A minibinder against the penicillinase repressor

An arginine projects from a helix of the penicillinase repressor of Bacillota, offering both a flat surface to pack against and a charged tip for hydrogen bonds. Around it lie a second helix that begins with acidic residues, and loops bearing proline, tryptophan and further arginines. A 92-residue minibinder meets this site mainly with its third and fourth helices. All structures and outcomes here come from computation, and no experiment supports them.

Target sequence: MKKLNRLPEAELTVMRAVWRLEPPVPTGAIRARLEKERPWNLSALQTLLARLTERGFLSVGKEGRQNVYTPLVDEGEYLAFESAPFLEGRGLPGLVAALYDSRSVSREELAELRAFLDEAMGKEGDV

Starting binder sequence: SEEERDYQAAEDAFSAIMRLLSESGVEYSPKLEELISKARGAIDGFEAGEVKFDKVMWNISTLLYAIADDVPEVEQDDANAIYDPFFEAIYQ

Backbone model:
Amino acid sequence: MKKLNRLPEAELTVMRAVWRLEPPVPTGAIRARLEKERPWNLSALQTLLARLTERGFLSVGKEGRQNVYTPLVDEGEYLAFESAPFLEGRGLPGLVAALYDSRSVSREELAELRAFLDEAMGKEGDV
Amino acid sequence: SEEERDYQAAEDAFSAIMRLLSESGVEYSPKLEELISKARGAIDGFEAGEVKFDKVMWNISTLLYAIADDVPEVEQDDANAIYDPFFEAIYQ
């Protein structure tokens, strides 16, 4: 229901960590996931989590003394939102063609896409 | 030092915010004026050793979100261009 906004990179990075974890997700688990790649200041993380909650991307609860978070916007929803401007006017085939022509996708990736579409289209026969 | 880095990051962010607002030509609402004052006060308080940097982070991010949400002359990307370097500078 809520209109999505493009997240700042720091907040998107936090959401990606949350989406990889089983909700409800404690702050410490989020930090541990993020720190696989680089150190994270706890206070900065807590500020970002509070903003994501305020913006409607997370709900916050308690387990004992610690905050726990549950995504309200899943990764697929956010990906669809981020991708929408690139589909206006050209559609999905046009976007794929542009990525292929620019060498941003490989023939192997196109074959994987075709296999996915074949599987998905077969299942749609059950409408 | 970590404190000097944090203070400089906050000053840089606040200066960028004020420049963005000046270039937008927007007339400040009472809410925006209050948020500007709170962000400035938090930065000054941190320099004076009176408040923790958490308060600075909260007030700067609150101000940036209010600008992105309430100032139609400012695009989300313009606000994010200040937000991202600020938080990147302090993640260390």
């Amino acid at each position: 229901m809520k209109k999505l906004n493009r997240l700042p990179e720091a907040e998107l990075t936090v959401m990606r960590a949350v989406w990889r974890l089983e909700p409800p997700v404690p702050t410490g688990a989020i930090r541990a996931r993020l720190e696989k790649e680089r150190p994270w200041n706890l206070s900065a993380l807590q500020t970002l989590l509070a903003r994501l909650t305020e913006r409607g991307f997370l709900s916050v609860g308690k387990e004992g003394r610690q905050n726990v978070y549950t995504p309200l916007v899943d990764e697929g929803e956010y990906l669809a939102f981020e991708s929408a401007p690139f589909l206006e006017g050209r559609g999905l085939p046009g976007l794929v063609a542009a990525l292929y022509d620019s060498r941003s996708v490989s023939r192997e990736e196109l074959a994987e896409l075709r296999a996915f579409l074949d599987e998905a289209m077969g299942k749609e026969g059950d409408v | 030092s970590e404190e000097e880095r944090d203070y400089q990051a906050a000053e840089d962010a606040f200066s960028a915010i004020m420049r963005l607002l000046s270039e937008s030509g927007v007339e400040y609402s009472p809410k925006l004026e209050e948020l500007i004052s709170k962000a400035r006060g938090a930065i000054d308080g941190f320099e004076a050793g009176e408040v923790k940097f958490d308060k600075v982070m909260w007030n700067i991010s609150t101000l940036l979100y209010a600008i992105a949400d309430d100032v139609p002359e400012v695009e989300q990307d313009d606000a994010n261009a200040i937000y991202d370097p600020f938080f990147e500078a302090i993640y260390q």

Each trial makes one mutation in the binder and compares it with the reference, the best design up to that point.

The first trial is T62E, in helix 3, where the binder's Thr62 hydrogen bonds to that arginine, the target's Arg51. The mutation is likely a wash. Glutamate packs against Arg51 but brings its charge near the target's Glu54. Small gains elsewhere, including a hydrogen bond from the binder's Asp69 to the target's Asn5, may offset this. The starting design remains the reference.

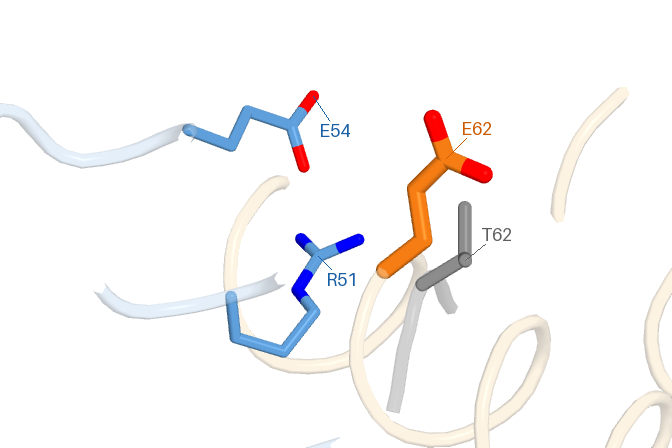
T62E beside Arg51 and Glu54, with the old side chain in gray, the new one in orange and target residues in blue. Throughout, dashed lines are the polar contacts of just the one model drawn; the text goes by what most predictions agree on, which may be fewer bonds.

E88D shortens a helix 4 glutamate that forms a salt bridge with the target's Arg38. The modeled complex suggests that binding is essentially unchanged. Aspartate makes the same bridge, so either length of acid apparently serves, and Glu88 stays.

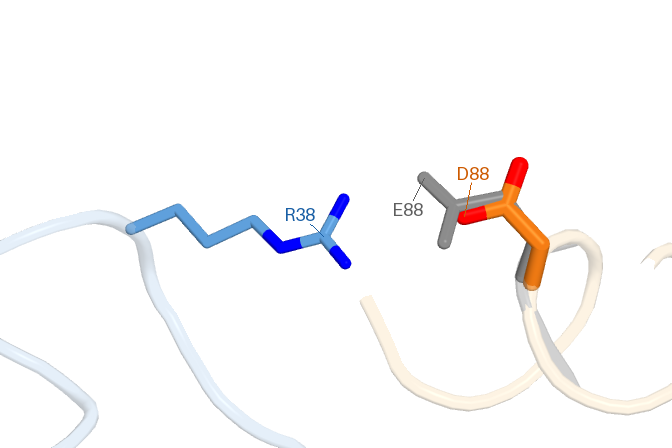
E88D with the target's Arg38.

N80R replaces a helix 4 asparagine that rests on the target's Pro8. This form is predicted to perform worse than the reference and is set aside. It cannot be placed reliably on the target, so its contacts are unknown. Repulsion from the target's nearby Arg6 and Arg55 is a plausible cause.

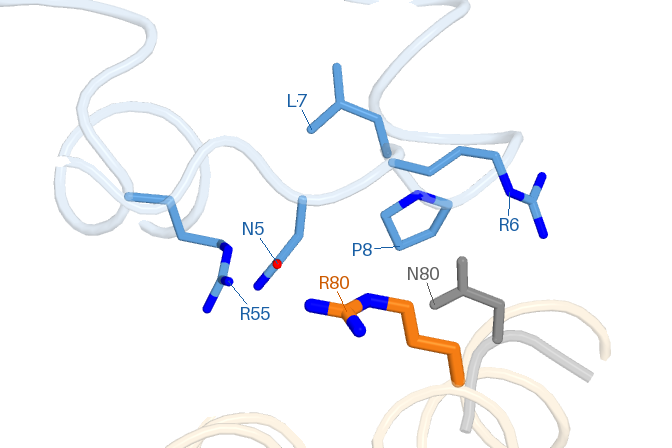
N80R with the target's Asn5 through Pro8 and Arg55.

W58Q exchanges a helix 3 tryptophan that lies against the target's Ala50 and Arg51, while its backbone hydrogen bonds to the arginine. The variant's computed affinity comes out behind. Glutamine only grazes Arg51, and the likely loss is the broad ring, a good partner for both an alanine methyl group and an arginine side chain. Trp58 is retained.

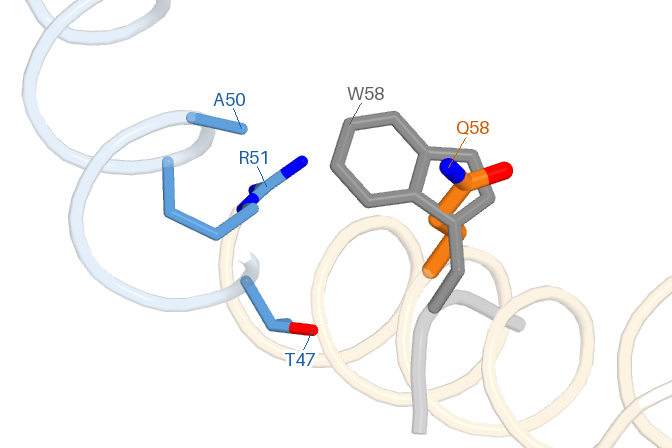
W58Q with the target's Thr47, Ala50 and Arg51.

Y83K alters helix 4, where the binder's Tyr83 packs against the target's Pro8, Glu11 and Leu48 and hydrogen bonds to Glu11. With lysine, the binder is predicted to hold the target far less firmly, and the mutation is dropped. No dependable arrangement of the complex emerges. Lysine could in principle pair with Glu11, but a flexible charged chain probably cannot replace a rigid ring that presents a hydroxyl between nonpolar neighbors.

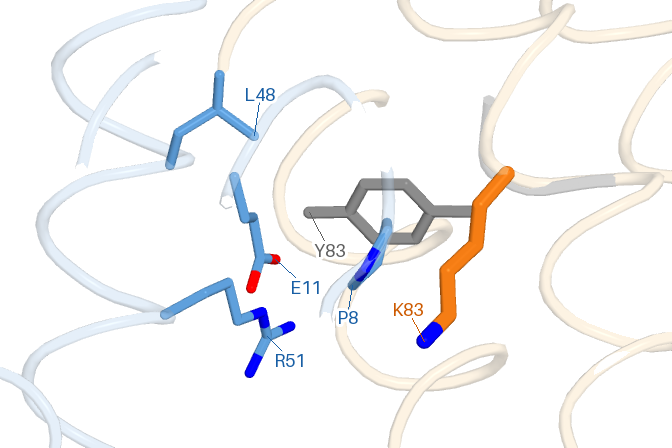
Y83K, overlaid on the earlier design's pose, with the target's Pro8, Glu11, Leu48 and Arg51.

M57K puts a charge in helix 3, in place of a methionine that covers the target's Ser43 and Ala44. The variant probably binds far less strongly, and its position on the target is uncertain. The two side chains have similar reach, which suggests that the difficulty is burying a charge against small, neutral residues. Met57 stays.

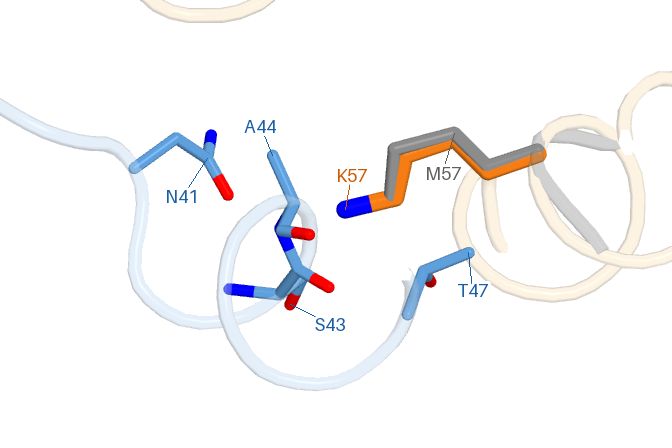
M57K, overlaid on the earlier design's pose, with the target's Asn41, Ser43, Ala44 and Thr47.

Y83L returns to the tyrosine that touches the target's Pro8, Glu11 and Leu48, this time with a nonpolar substitute. It is likely a setback, and it is not kept. Again the complex has no well-defined geometry. Leucine is shorter and cannot hydrogen bond to Glu11, so hydrophobicity alone appears insufficient here.

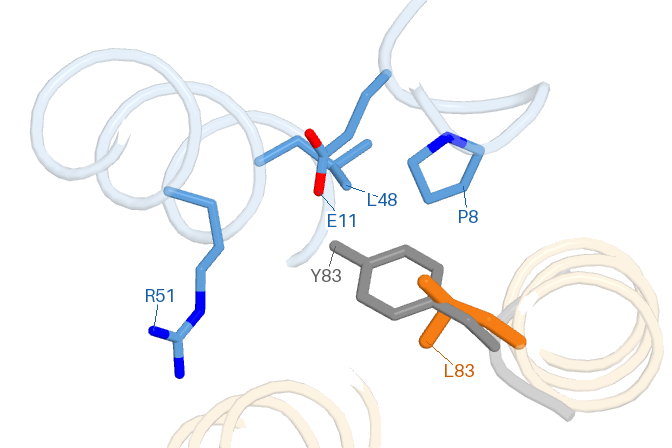
Y83L with the target's Pro8, Glu11, Leu48 and Arg51.

Y65F removes the hydroxyl from the binder's Tyr65, in helix 3, which hydrogen bonds to the target's Glu11 and packs against Glu11, Arg51 and Arg55. Modeling suggests that this loosens binding. Phenylalanine keeps the packing and even touches Pro8, which points to the missing hydrogen bond as the cost. The starting design is still the reference.

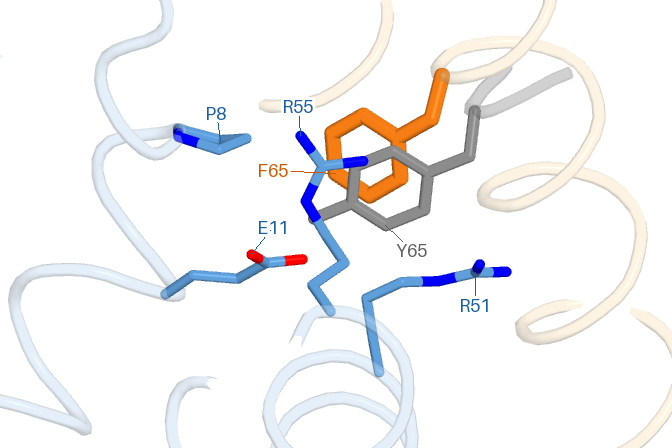
Y65F with the target's Pro8, Glu11, Arg51 and Arg55.

S61T adds a methyl group to a helix 3 serine that hydrogen bonds to the target's Arg51. This form is predicted to perform better than the reference. Threonine preserves the bond, and the binder's Phe87 gains contact with the target's Ala10. The methyl may steady the hydroxyl or snug the fit, although the contacts do not establish either. The S61T design becomes the reference.

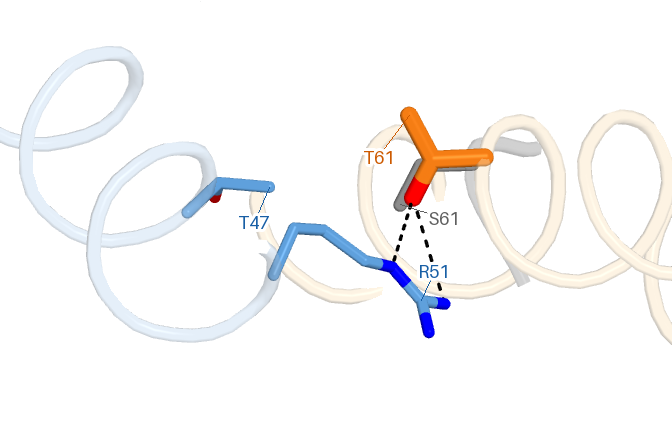
S61T with the target's Thr47 and Arg51.

T62D places a short acid next door, where the binder's Thr62 hydrogen bonds to the target's Arg51. Its predicted affinity falls behind that of the new reference. Aspartate does form a salt bridge with Arg51, but it also sits near the target's Glu54, and the binder's Met57, Tyr83 and Phe87 each lose some packing. Neither acid tried here helps, perhaps because Glu54 counters the attraction and the shorter chain has less freedom to adjust. Thr62 remains.

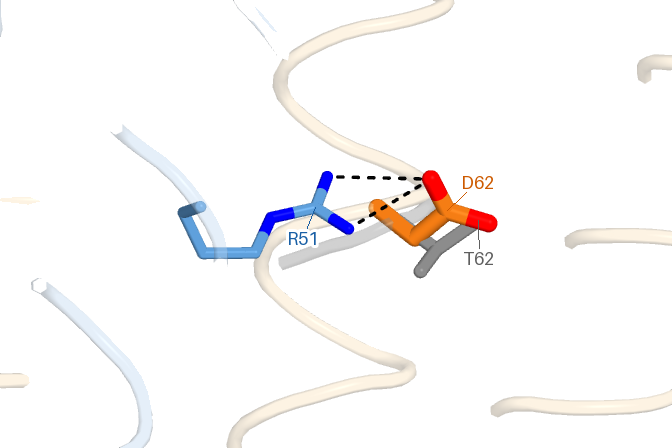
T62D with the target's Arg51.

W58Q is now tried alongside Thr61, again replacing the ring that lies on the target's Ala50 and Arg51. In the model, the binder holds the target less firmly. Glutamine once more makes only glancing contact with Arg51, and the binder's Met57 slips off the target's Ser43. The ring's surface seems to matter in both backgrounds, and it is kept.

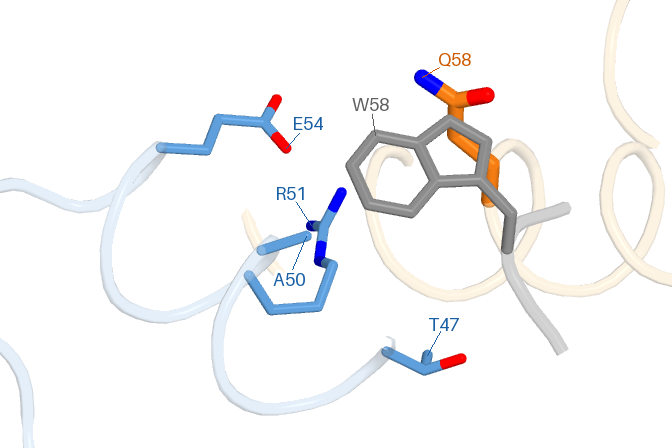
W58Q with the target's Thr47, Ala50, Arg51 and Glu54.

I90K changes an isoleucine near the end of helix 4 that only brushes the target's Asn41 and Ala44. The variant is expected to bind far less strongly and is discarded. It has no trustworthy placement on the target, and such light original contacts do not explain so large an effect. Isoleucine may support the binder's own packing, or a charge may be unwelcome near Ala44.

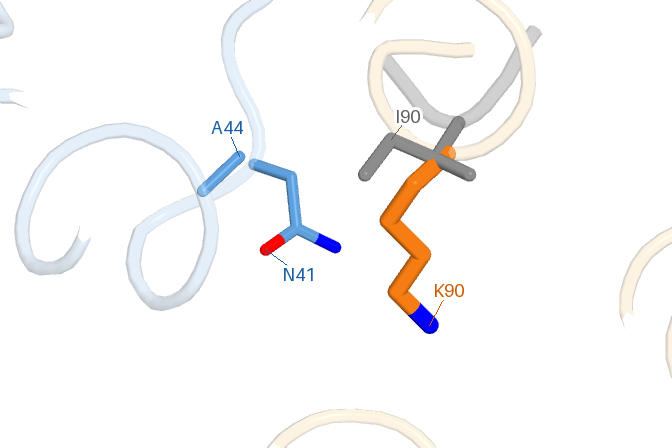
I90K with the target's Asn41 and Ala44.

Y65F is also repeated with Thr61 present. In this reference, the binder's Tyr65 hydrogen bonds to the target's Glu11 and lies against Arg51 and Arg55. The mutation is likely a severe setback, and this time the complex cannot be modeled with confidence. The penalty differs in size between backgrounds, but both trials argue for the hydroxyl, so tyrosine stays.

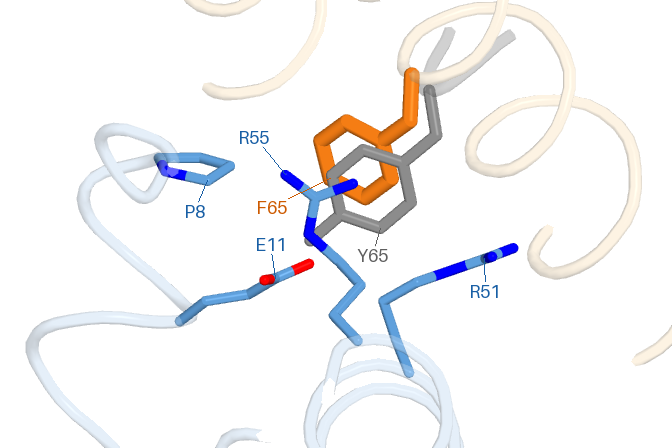
Y65F with the target's Pro8, Glu11, Arg51 and Arg55.

N80F puts an aromatic ring at the binder's Asn80, which now both rests on the target's Pro8 and hydrogen bonds to the backbone of Arg6. The modeled complex suggests tighter binding. Phenylalanine gives up the hydrogen bond and spreads across the target's Arg6, Leu7 and Pro8. This loop appears to reward a broad, neutral surface, which the arginine tried earlier did not supply. S61T/N80F becomes the reference.

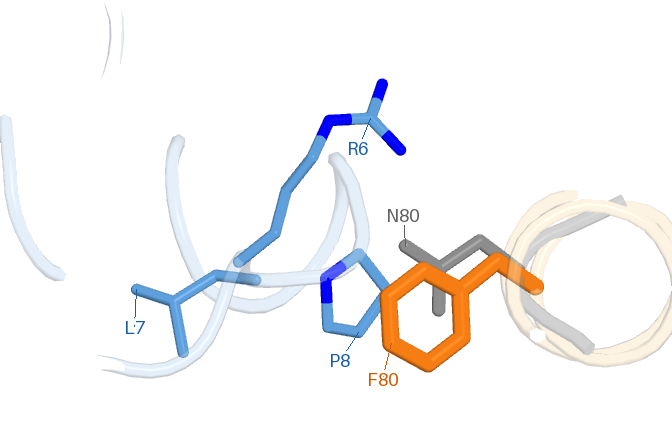
N80F with the target's Arg6, Leu7 and Pro8.

D84Q lengthens and neutralizes a helix 4 aspartate that packs against the target's Pro8 and Glu9 and hydrogen bonds to the backbone of Glu9 and Ala10. This form is predicted to perform far worse than the reference. Glutamine merely touches Glu9, and the binder's Tyr83 loses packing on the target's Glu11 and Leu48. Backbone NH groups at the start of a helix lack partners within it, and a short carboxylate is well suited to cap them. That is probably the job of Asp84, which is retained.

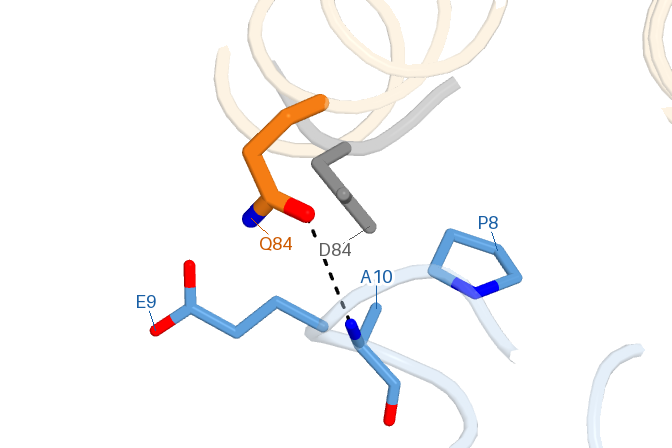
D84Q with the target's Pro8, Glu9 and Ala10.

Y91L reduces a side chain in the binder's tail, where tyrosine contacts the target's Arg38, Trp40, Ala44 and Leu48. The variant's computed affinity comes out ahead. Leucine touches only Arg38 and Trp40, but the backbone of the binder's Ile90 gains a hydrogen bond to the target's Asn41, while the binder's Asp54 loses its bond to the target's Ser43. The smaller residue may let the tail settle closer. S61T/N80F/Y91L is the new reference.

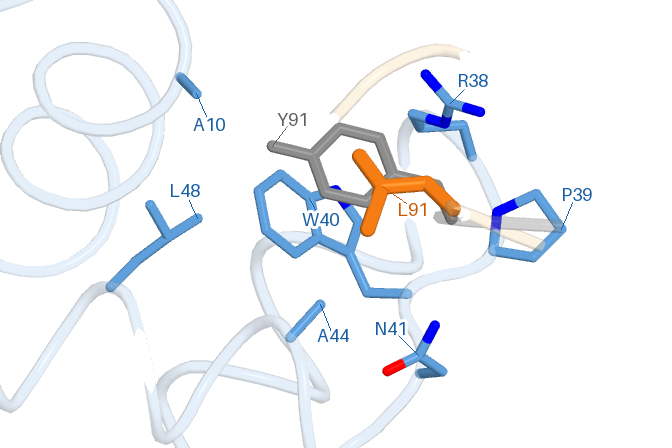
Y91L with the target's Ala10, Arg38 through Asn41, Ala44 and Leu48.

T61L substitutes a larger, nonpolar residue for the threonine that hydrogen bonds to the target's Arg51. The binder is predicted to hold the target far less firmly. Leucine makes only faint contact with the target's Thr47, Leu48 and Arg51, and the backbone bond from the binder's Trp58 to Arg51 disappears as well. The position seems to need a small hydroxyl residue, with room for an extra methyl but little more. Thr61 stays.

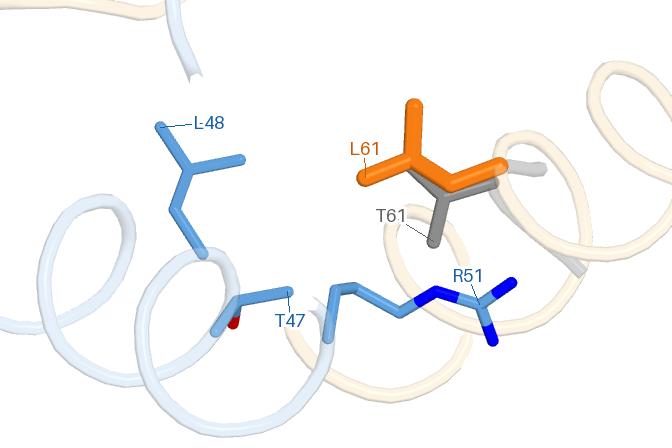
T61L with the target's Thr47, Leu48 and Arg51.

Y83F strips the hydroxyl from the tyrosine that packs against the target's Pro8, Glu11 and Leu48 and hydrogen bonds to Glu11. The variant probably binds far less strongly and is not adopted. The ring keeps all its packing partners, but the bond to Glu11 is gone, as is that between the binder's Ile90 and the target's Asn41. Together with the lysine and leucine results, this implies that a precisely placed hydroxyl is central to the position.

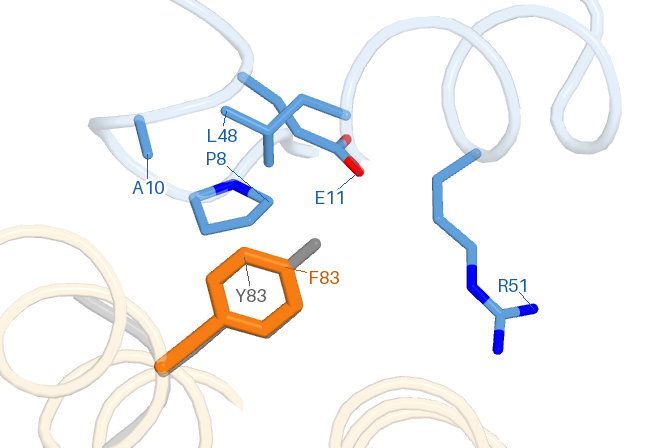
Y83F with the target's Pro8, Ala10, Glu11, Leu48 and Arg51.

The best design overall is S61T/N80F/Y91L. It is predicted to bind far better than the starting design, and its interface is modeled with confidence.

Final binder sequence: SEEERDYQAAEDAFSAIMRLLSESGVEYSPKLEELISKARGAIDGFEAGEVKFDKVMWNITTLLYAIADDVPEVEQDDAFAIYDPFFEAILQ

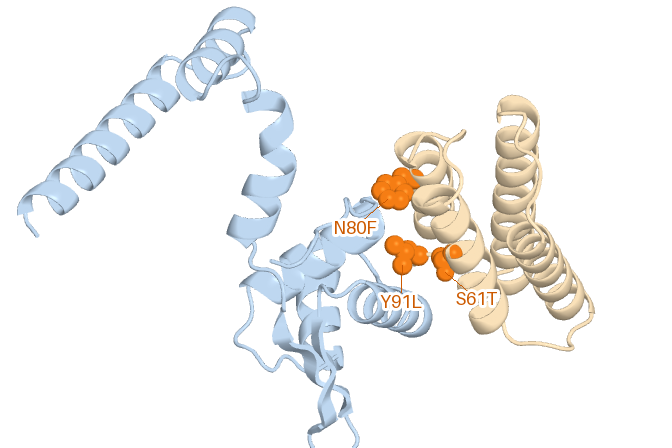
The whole final complex, with the target in pale blue, the binder in pale orange and the side chains that differ from the start as orange spheres.

For this target, the predictions favor a binder that gives buried or exposed polar groups well-placed partners. Tyrosines at binder positions 65 and 83 both bond to the target's Glu11, and an aspartate at 84 meets the backbone of Glu9 and Ala10. The target's Arg51 is best served by threonine at 61, a neutral hydroxyl at 62 and tryptophan at 58. Nonpolar residues complete the fit: methionine at 57, phenylalanine at 80 over the Arg6 to Pro8 loop, isoleucine at 90, and leucine in preference to tyrosine at 91. Either acid suits position 88, opposite the target's Arg38. The binder's Phe87 and the salt bridges from Asp69 and Asp77 to the target's Arg55 and Arg6 persist but are untested.

The predictions disfavor positive charge at binder positions 57, 80, 83 and 90, removal of either tyrosine hydroxyl, leucine at 61, and glutamine at 58 or 84. An acid at 62, close to the target's Glu54, brings no predicted gain even when it forms a salt bridge.